The target is an HTH gntR-type domain-containing protein from Gordonia.

Target sequence: MVRTPLHEPITAFLREEVGRSNPGDLLPTIAELTEMFGVGGVQTIRNAYAPLIDEGLVERLDAPRRWAVVDRGQGPAPEEDVQARLKEVEEMLSRATEIVRSLRRAC

Starting nanobody, numbered sequentially along the chain: QVQLQESGGGSVQAGGSLRLSCVASGSTSSISKMDWYRQAPGKQRELVAGIVRSGPTIYGDFVKGRFTISRDNAKNTVYLQMDSLKPEDTAVYYCAALVRIGSSGYEYYWGHGTQVTVSS

Predicted starting complex, target first:
Amino acid sequence: MVRTPLHEPITAFLREEVGRSNPGDLLPTIAELTEMFGVGGVQTIRNAYAPLIDEGLVERLDAPRRWAVVDRGQGPAPEEDVQARLKEVEEMLSRATEIVRSLRRAC
Amino acid sequence: QVQLQESGGGSVQAGGSLRLSCVASGSTSSISKMDWYRQAPGKQRELVAGIVRSGPTIYGDFVKGRFTISRDNAKNTVYLQMDSLKPEDTAVYYCAALVRIGSSGYEYYWGHGTQVTVSS
Repeated sequence: MVRTPLHEPITAFLREEVGRSNPGDLLPTIAELTEMFGVGGVQTIRNAYAPLIDEGLVERLDAPRRWAVVDRGQGPAPEEDVQARLKEVEEMLSRATEIVRSLRRAC
Repeated sequence: QVQLQESGGGSVQAGGSLRLSCVASGSTSSISKMDWYRQAPGKQRELVAGIVRSGPTIYGDFVKGRFTISRDNAKNTVYLQMDSLKPEDTAVYYCAALVRIGSSGYEYYWGHGTQVTVSS
């Protein structure tokens, strides 16, 4: 019986995460992915990452086997990195505003 | 934060079927993957099925085509259709959501579980 290649769903997961992440964001470790996807070997995880590495979307950091979204995957300059950080702060402020509104409704 | 509520568990005879549901609420836009896990007494929790945000599904080897995960994004609901049930499928079934936390992490959120009992 031929099994469906397990790396394909993992590649799809990683591709979706890259697309919704900021440059420099960390991706799951090999250990985390083996657990998340129920795979027994690290080679499946390496196979899953390979297309993304070939496309220049992820890179390996010097930390123990961490993969990250390339901080210049679409060619962003340092100024664009600042814009991504500003967007993150804006999202935090939006969440904080909702907390305040919720507390005021409780009064 | 994400809250998960399972339903649909119960008792059936071997060969029977059940359909589990899991409704997600809270910060559901941060969910990267929705899964079903199960845990039988004295055993470790194991992955039954999962569905990635972009659509692809995975299944544990023991499923062997008997279970199907699906989802309804409009209702923030994930389903597990379980067919051809066996006594060894008896377990508490948990819904789990894998959530992206900031720039560096992922965290699982868990439902309370629903009991599935399959009698021979």

All structures and binding effects here come from computation rather than measurement.

## Design 1

The predicted effect of S29M+R53S was negative. In CDR1, Met29 kept the backbone hydrogen bond to the target's Arg20. In CDR2, Arg53 had lain against the target's Glu16 and Arg20, forming a salt bridge with the glutamate. Serine replaced the like-charge pairing with Arg20 by a hydrogen bond, but this may not have repaid the lost packing and salt bridge.

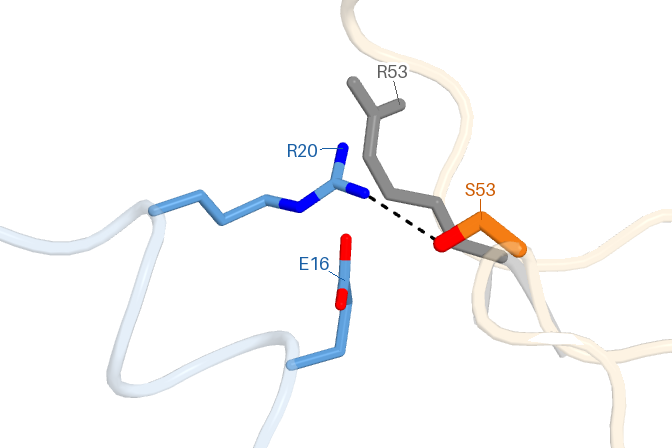
R53S beside the target's Glu16 and Arg20, with the old side chain gray, the new one orange and target residues blue. The close-ups each come from a single predicted structure, whose polar contacts are dashed; the text goes by what most predictions agree on, which may be fewer bonds.

## Design 2

With S103E+Y106T in CDR3, the nanobody was predicted to bind much more weakly, and no reliable pose emerged. Ser103 had made a backbone hydrogen bond with the target's Leu26. Tyr106 had touched the target's Phe13, Glu17, Pro28 and Met36 and hydrogen-bonded to Glu17, a span that threonine probably could not cover.

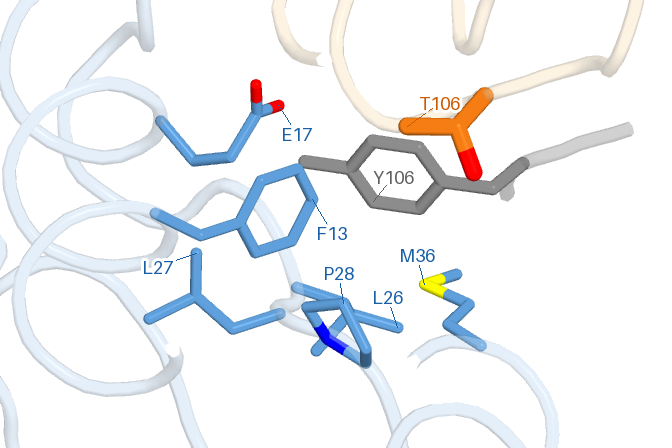
Y106T with the target's Phe13, Glu17, Pro28 and Met36.

## Design 3

R53K+I58Q, both in CDR2, had a negative predicted effect. Lys53 lost the salt bridge to the target's Glu16 while remaining near the positive Arg20. Gln58 kept isoleucine's contacts with the target's Pro9 and Phe37 and added a hydrogen bond to the Phe37 backbone, apparently too little compensation.

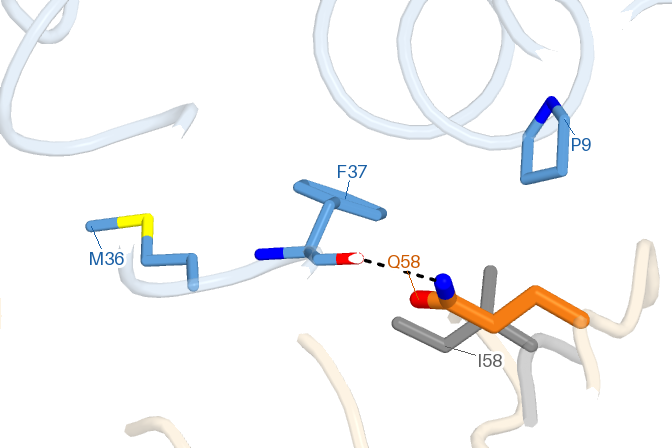
I58Q near the target's Pro9, Met36 and Phe37.

## Design 4

The S54E+S103G design was predicted to bind far more weakly. The contacts did not explain this: position 54 still touched the target's Glu16, and Gly103 still bonded to the target's Leu26 backbone. A larger, acidic side chain beside Glu16, or a floppier CDR3, could have been responsible.

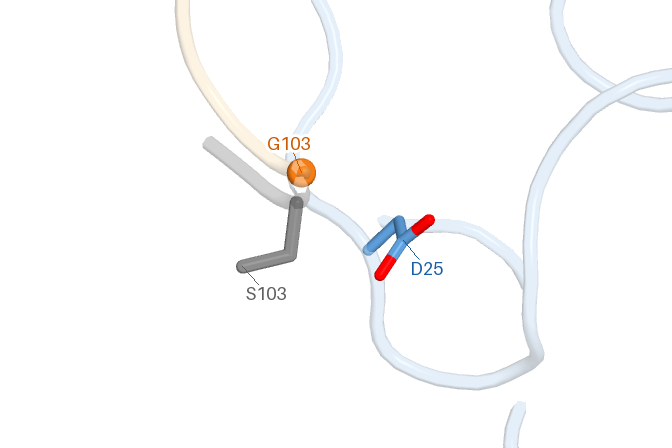
S103G near the target's Asp25.

## Design 5

For S54N+Y108T, the predicted effect was strongly negative. Asn54 gained a hydrogen bond to the target's Glu16, but Thr108 in CDR3 no longer reached the target's Met36 as tyrosine had. The binder's Ser103 and Ser104 also let go of the target's Leu26, suggesting a loosened loop.

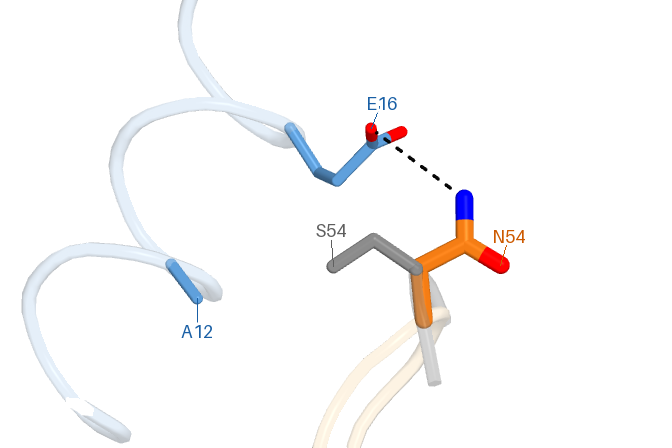
S54N beside the target's Ala12 and Glu16.

## Design 6

K33I+Y108M was predicted to bind more tightly and became the best design so far. In CDR1, Lys33 had touched the target's Phe37 and hydrogen-bonded to the Met36 backbone. Isoleucine instead nestled against Phe13, Met36 and Phe37, a greasy patch that should suit it better than a charged residue. Position 108 moved from the target's Met36 to Glu32 and Glu35.

The binder's Asp35 now touched Met36, and its framework Tyr37 bonded to the Glu35 backbone, although Arg53 lost its salt bridge. Neither substitution was tested alone, so they shared the credit, and both were carried forward.

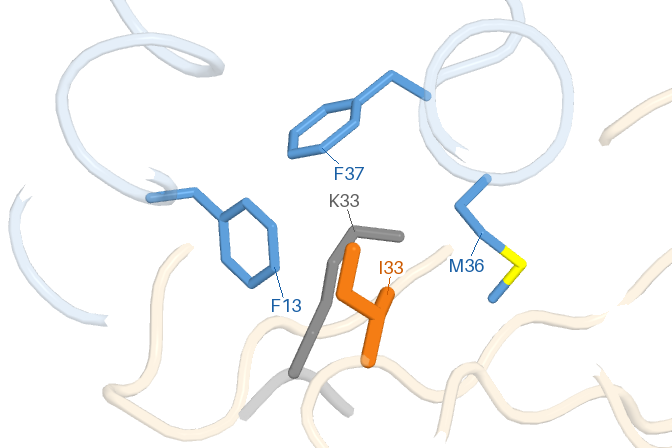
K33I among the target's Phe13, Met36 and Phe37.

## Design 7

Adding S29Y+Y106Q had a large negative predicted effect and left the pose uncertain. Ser29 had only grazed the target's Arg20, whereas Tyr106 had rested on the target's Glu17, Leu27 and Pro28 and hydrogen-bonded to Glu17. Glutamine can form hydrogen bonds but lacks the flat ring, which may have mattered here.

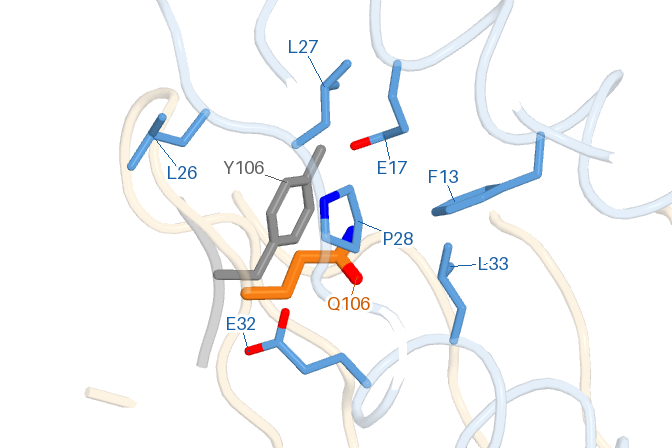
Y106Q laid onto the earlier design's pose, near the target's Glu17, Leu27 and Pro28.

## Design 8

S32L+S104Y was predicted to bind much more weakly. In CDR1, Leu32 still touched the target's Phe13 but could not make serine's hydrogen bond to Glu17, perhaps leaving that carboxylate poorly satisfied. Tyr104, like the serine before it, only brushed the target's Leu26 and Arg66. A new salt bridge from the binder's Arg100 to Glu17 did not rescue the design.

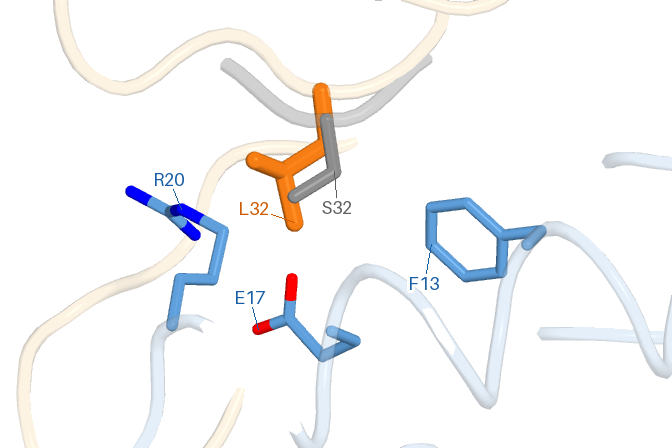
S32L with the target's Phe13, Glu17 and Arg20.

## Design 9

The predicted effect of A97L+S104V was strongly negative. Both CDR3 positions stayed marginal, with Leu97 skimming the target's Met36 and Val104 its Leu26. The pose shifted, so the added bulk may have disturbed the loop without providing useful contact.

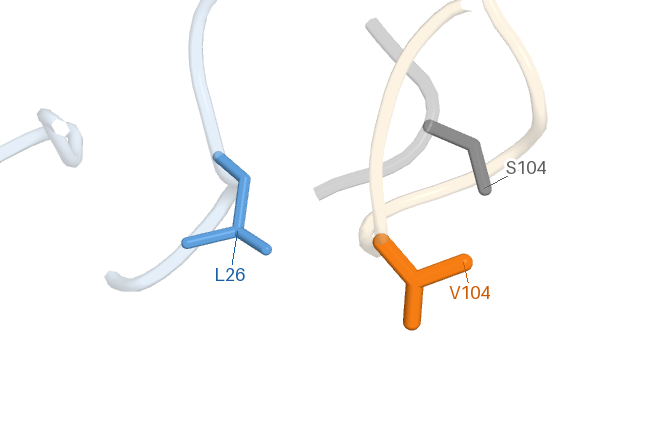
S104V beside the target's Leu26.

## Design 10

With I33T+G105T, the design was expected to bind far more weakly, and its placement was unreliable. Threonine would offer less nonpolar surface than Ile33 to the target's Phe13, Met36 and Phe37. Gly105 had scarcely touched the target, but CDR3 may have needed its backbone freedom.

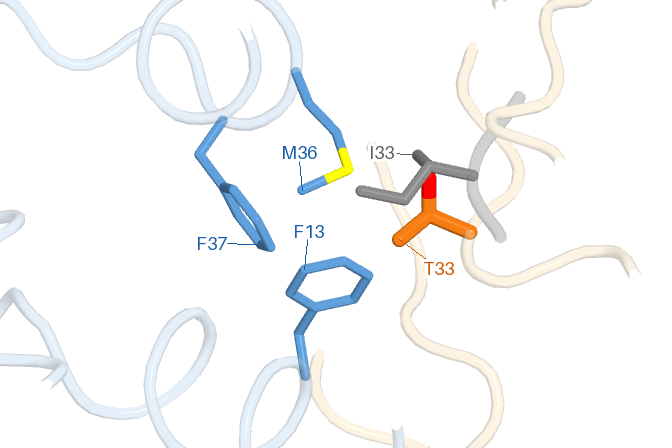
I33T facing the target's Phe13, Met36 and Phe37.

## Design 11

I33R+L98V also had a large negative predicted effect, with no dependable pose. Arginine would return a charge to the hydrophobic patch that Ile33 had covered. In CDR3, valine would shorten a leucine that had reached the target's Pro28, Glu32 and Met36. Either could have undermined the interface.

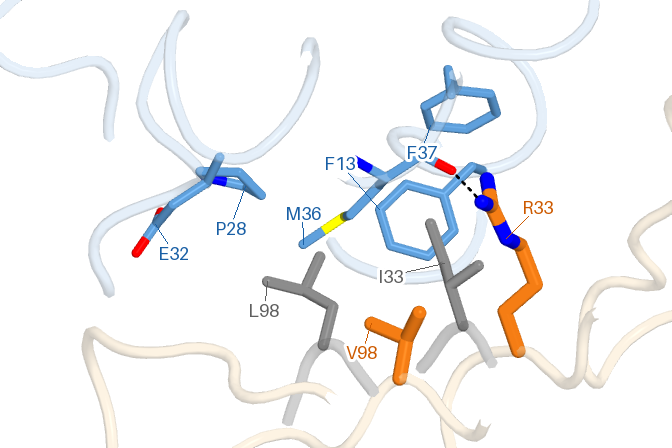
I33R+L98V with the target's Phe13, Pro28, Glu32, Met36 and Phe37.

## Design 12

For I58Y+Y106K, the predicted effect was about neutral, and the pair was not kept. Lys106 held none of tyrosine's contacts, while Tyr58 touched the target's Pro9 as well as Phe37. The nanobody shifted, bringing its Val52 and Pro56 onto Pro9 and taking its Tyr37 off the target's Glu35. Tyr106 was therefore replaceable in this setting, perhaps because the new CDR2 packing compensated.

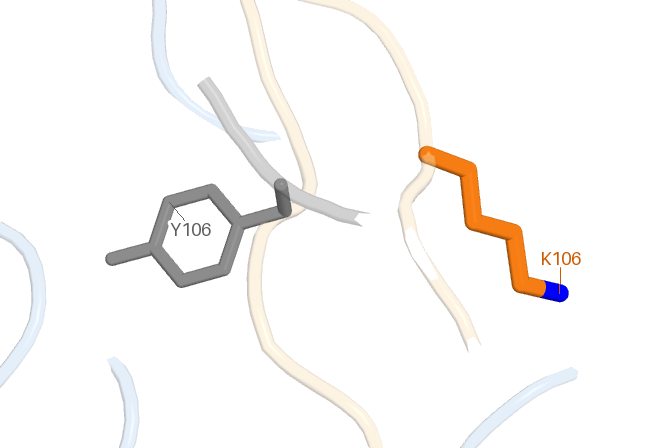
Y106K with the old binder laid onto the new pose and no target residue close enough to draw.

## Design 13

The G105Y+Y106H design was predicted to bind much more weakly and could not be placed with confidence. A bulky ring replaced the glycine near the target's Leu26 and Arg66, possibly distorting CDR3. The shorter histidine may also have failed to reproduce tyrosine's hydrogen bond to the target's Glu17.

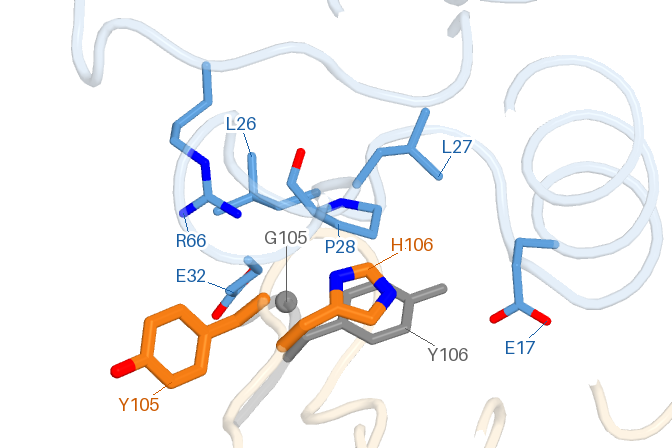
G105Y+Y106H laid onto the earlier design's pose, near the target's Glu17, Leu26, Pro28 and Arg66.

## Design 14

A96M+A97L had a strongly negative predicted effect, again without a trustworthy pose. Both alanines sat at the base of CDR3 and only grazed the target's Met36. Larger side chains there may have crowded the nanobody's own structure.

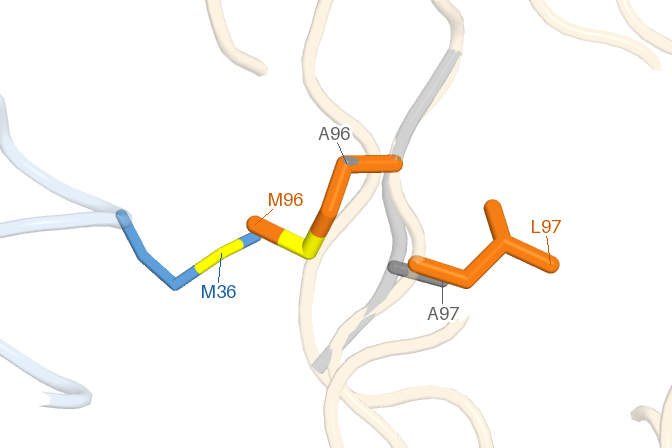
A96M+A97L laid onto the earlier design's pose, beside the target's Met36.

## Design 15

The predicted effect of D35N+I58K was positive, making this the best design so far. Asn35 kept aspartate's contact with the target's Met36 and added a hydrogen bond to its backbone. An amide can donate to a backbone carbonyl, which a carboxylate cannot, and removing a negative charge may also have suited this acidic helix.

Lys58 lay against the target's Phe37 as isoleucine had. The binder's Leu98 gained contact with the target's Phe13, while Val52 left Phe37. Both substitutions were carried forward, their separate contributions unknown.

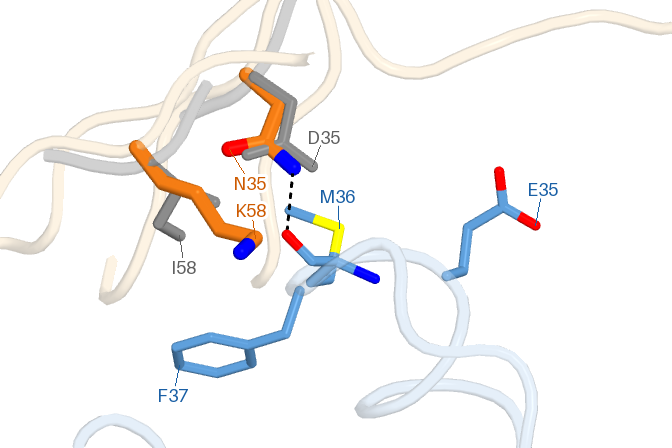
D35N+I58K with the target's Glu35, Met36 and Phe37.

## Design 16

With I33L+R100P, the nanobody was predicted to bind far more weakly. Leu33 kept isoleucine's hydrophobic partners, casting suspicion on the proline. Arg100 had lain along the target's Arg20 and bonded to its backbone, whereas Pro100 hardly made contact. The binder's Ser103 also lost its bond to the target's Leu26, consistent with a reshaped CDR3.

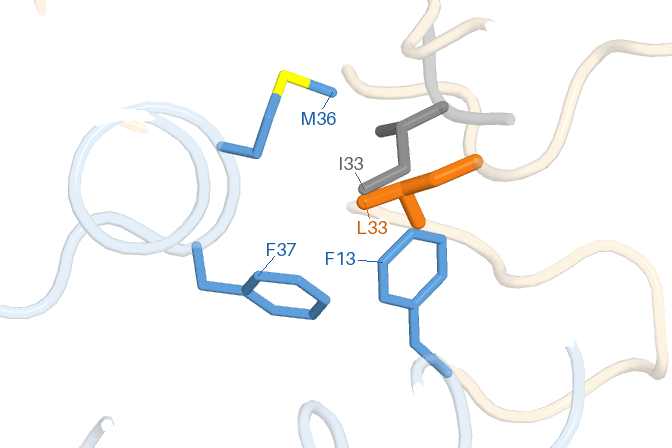
I33L against the target's Phe13, Met36 and Phe37.

## Design 17

S54D+M108W had a large negative predicted effect. Ser54 had hydrogen-bonded to the target's Glu16, and aspartate put a like charge there instead. Trp108 kept methionine's contacts with the target's Glu35 and Met36 but lost Glu32. The binder's Leu98 also came away from the target's Phe13 and Glu32, suggesting that the ring fitted poorly.

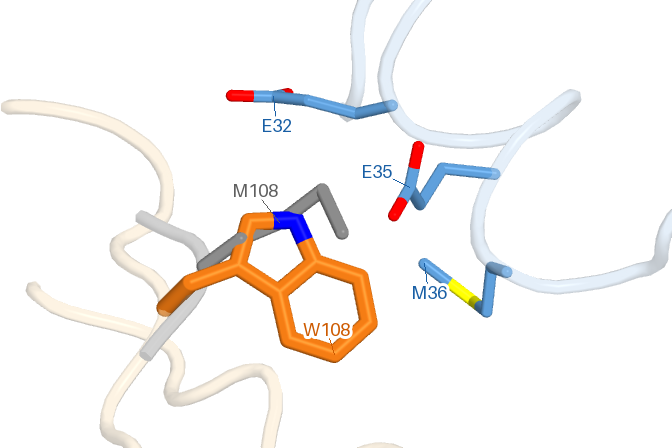
M108W beside the target's Glu32, Glu35 and Met36.

## Design 18

The N35L+G105Y design was expected to bind much more weakly, and its pose was unresolved. Leucine could not supply asparagine's hydrogen bond to the target's Met36 backbone. As in the other designs that replaced Gly105, strain in CDR3 was also possible.

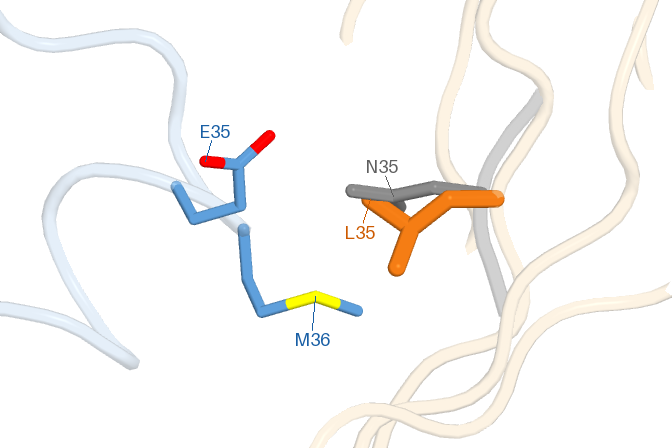
N35L laid onto the earlier design's pose, near the target's Glu35 and Met36.

## Design 19

For S32N+R53G, the predicted effect was strongly negative. Asn32 kept serine's contact with the target's Phe13 and its hydrogen bond to Glu17, but lost the bond to Arg20. Gly53 gave up arginine's packing against Arg20. These losses apparently outweighed relief of the like-charge pairing and a new salt bridge from the binder's Arg100 to the target's Asp25.

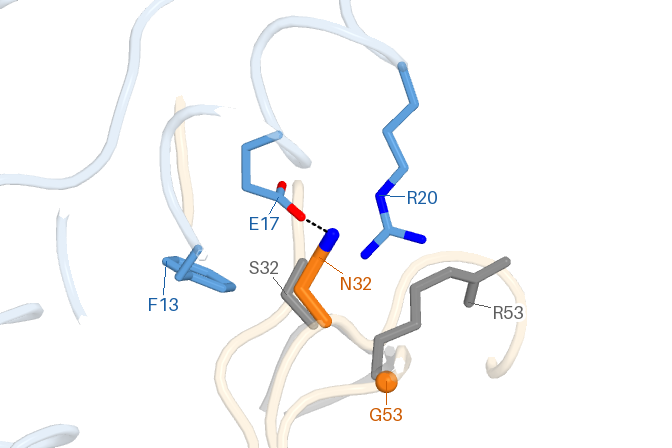
S32N+R53G with the target's Phe13, Glu17 and Arg20.

## What the predictions favor

The best design overall was design 15, carrying K33I+D35N+I58K+Y108M. It was predicted to bind far more tightly than the starting nanobody, with a confidently modelled interface.

Final sequence: QVQLQESGGGSVQAGGSLRLSCVASGSTSSISIMNWYRQAPGKQRELVAGIVRSGPTKYGDFVKGRFTISRDNAKNTVYLQMDSLKPEDTAVYYCAALVRIGSSGYEMYWGHGTQVTVSS

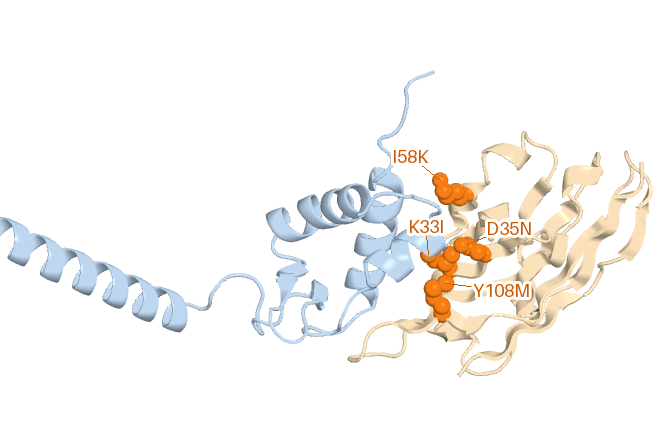
The whole final complex, with the target pale blue, the binder pale orange and side chains that differ from the start as orange spheres.

The predictions favored covering the target's Phe13, Met36 and Phe37 with aliphatic side chains, chiefly the binder's Ile33 and Leu98, with a flexible Met108 reaching along Glu32, Glu35 and Met36. Beside these, the binder's Asn35 and Tyr37 bonded to the target's backbone, and its Arg45 paired with Glu35. Position 58 appeared more permissive, with either isoleucine or lysine lying on Phe37.

Around the target's Glu16, Glu17 and Arg20, the predictions favored small hydroxyl side chains at binder positions 32 and 54 and long arginines at 53 and 100. Tyr106 supplied a ring and a hydrogen bond to Glu17, and was replaced without predicted cost only alongside I58Y in a shifted pose.

Because substitutions came in pairs, the cautions remain inferences. The predictions argued against polar or charged residues at binder position 33, larger or acidic ones at 54, proline at 100, and added bulk at 96, 97, 104 and 105, where small residues may preserve the shape of CDR3.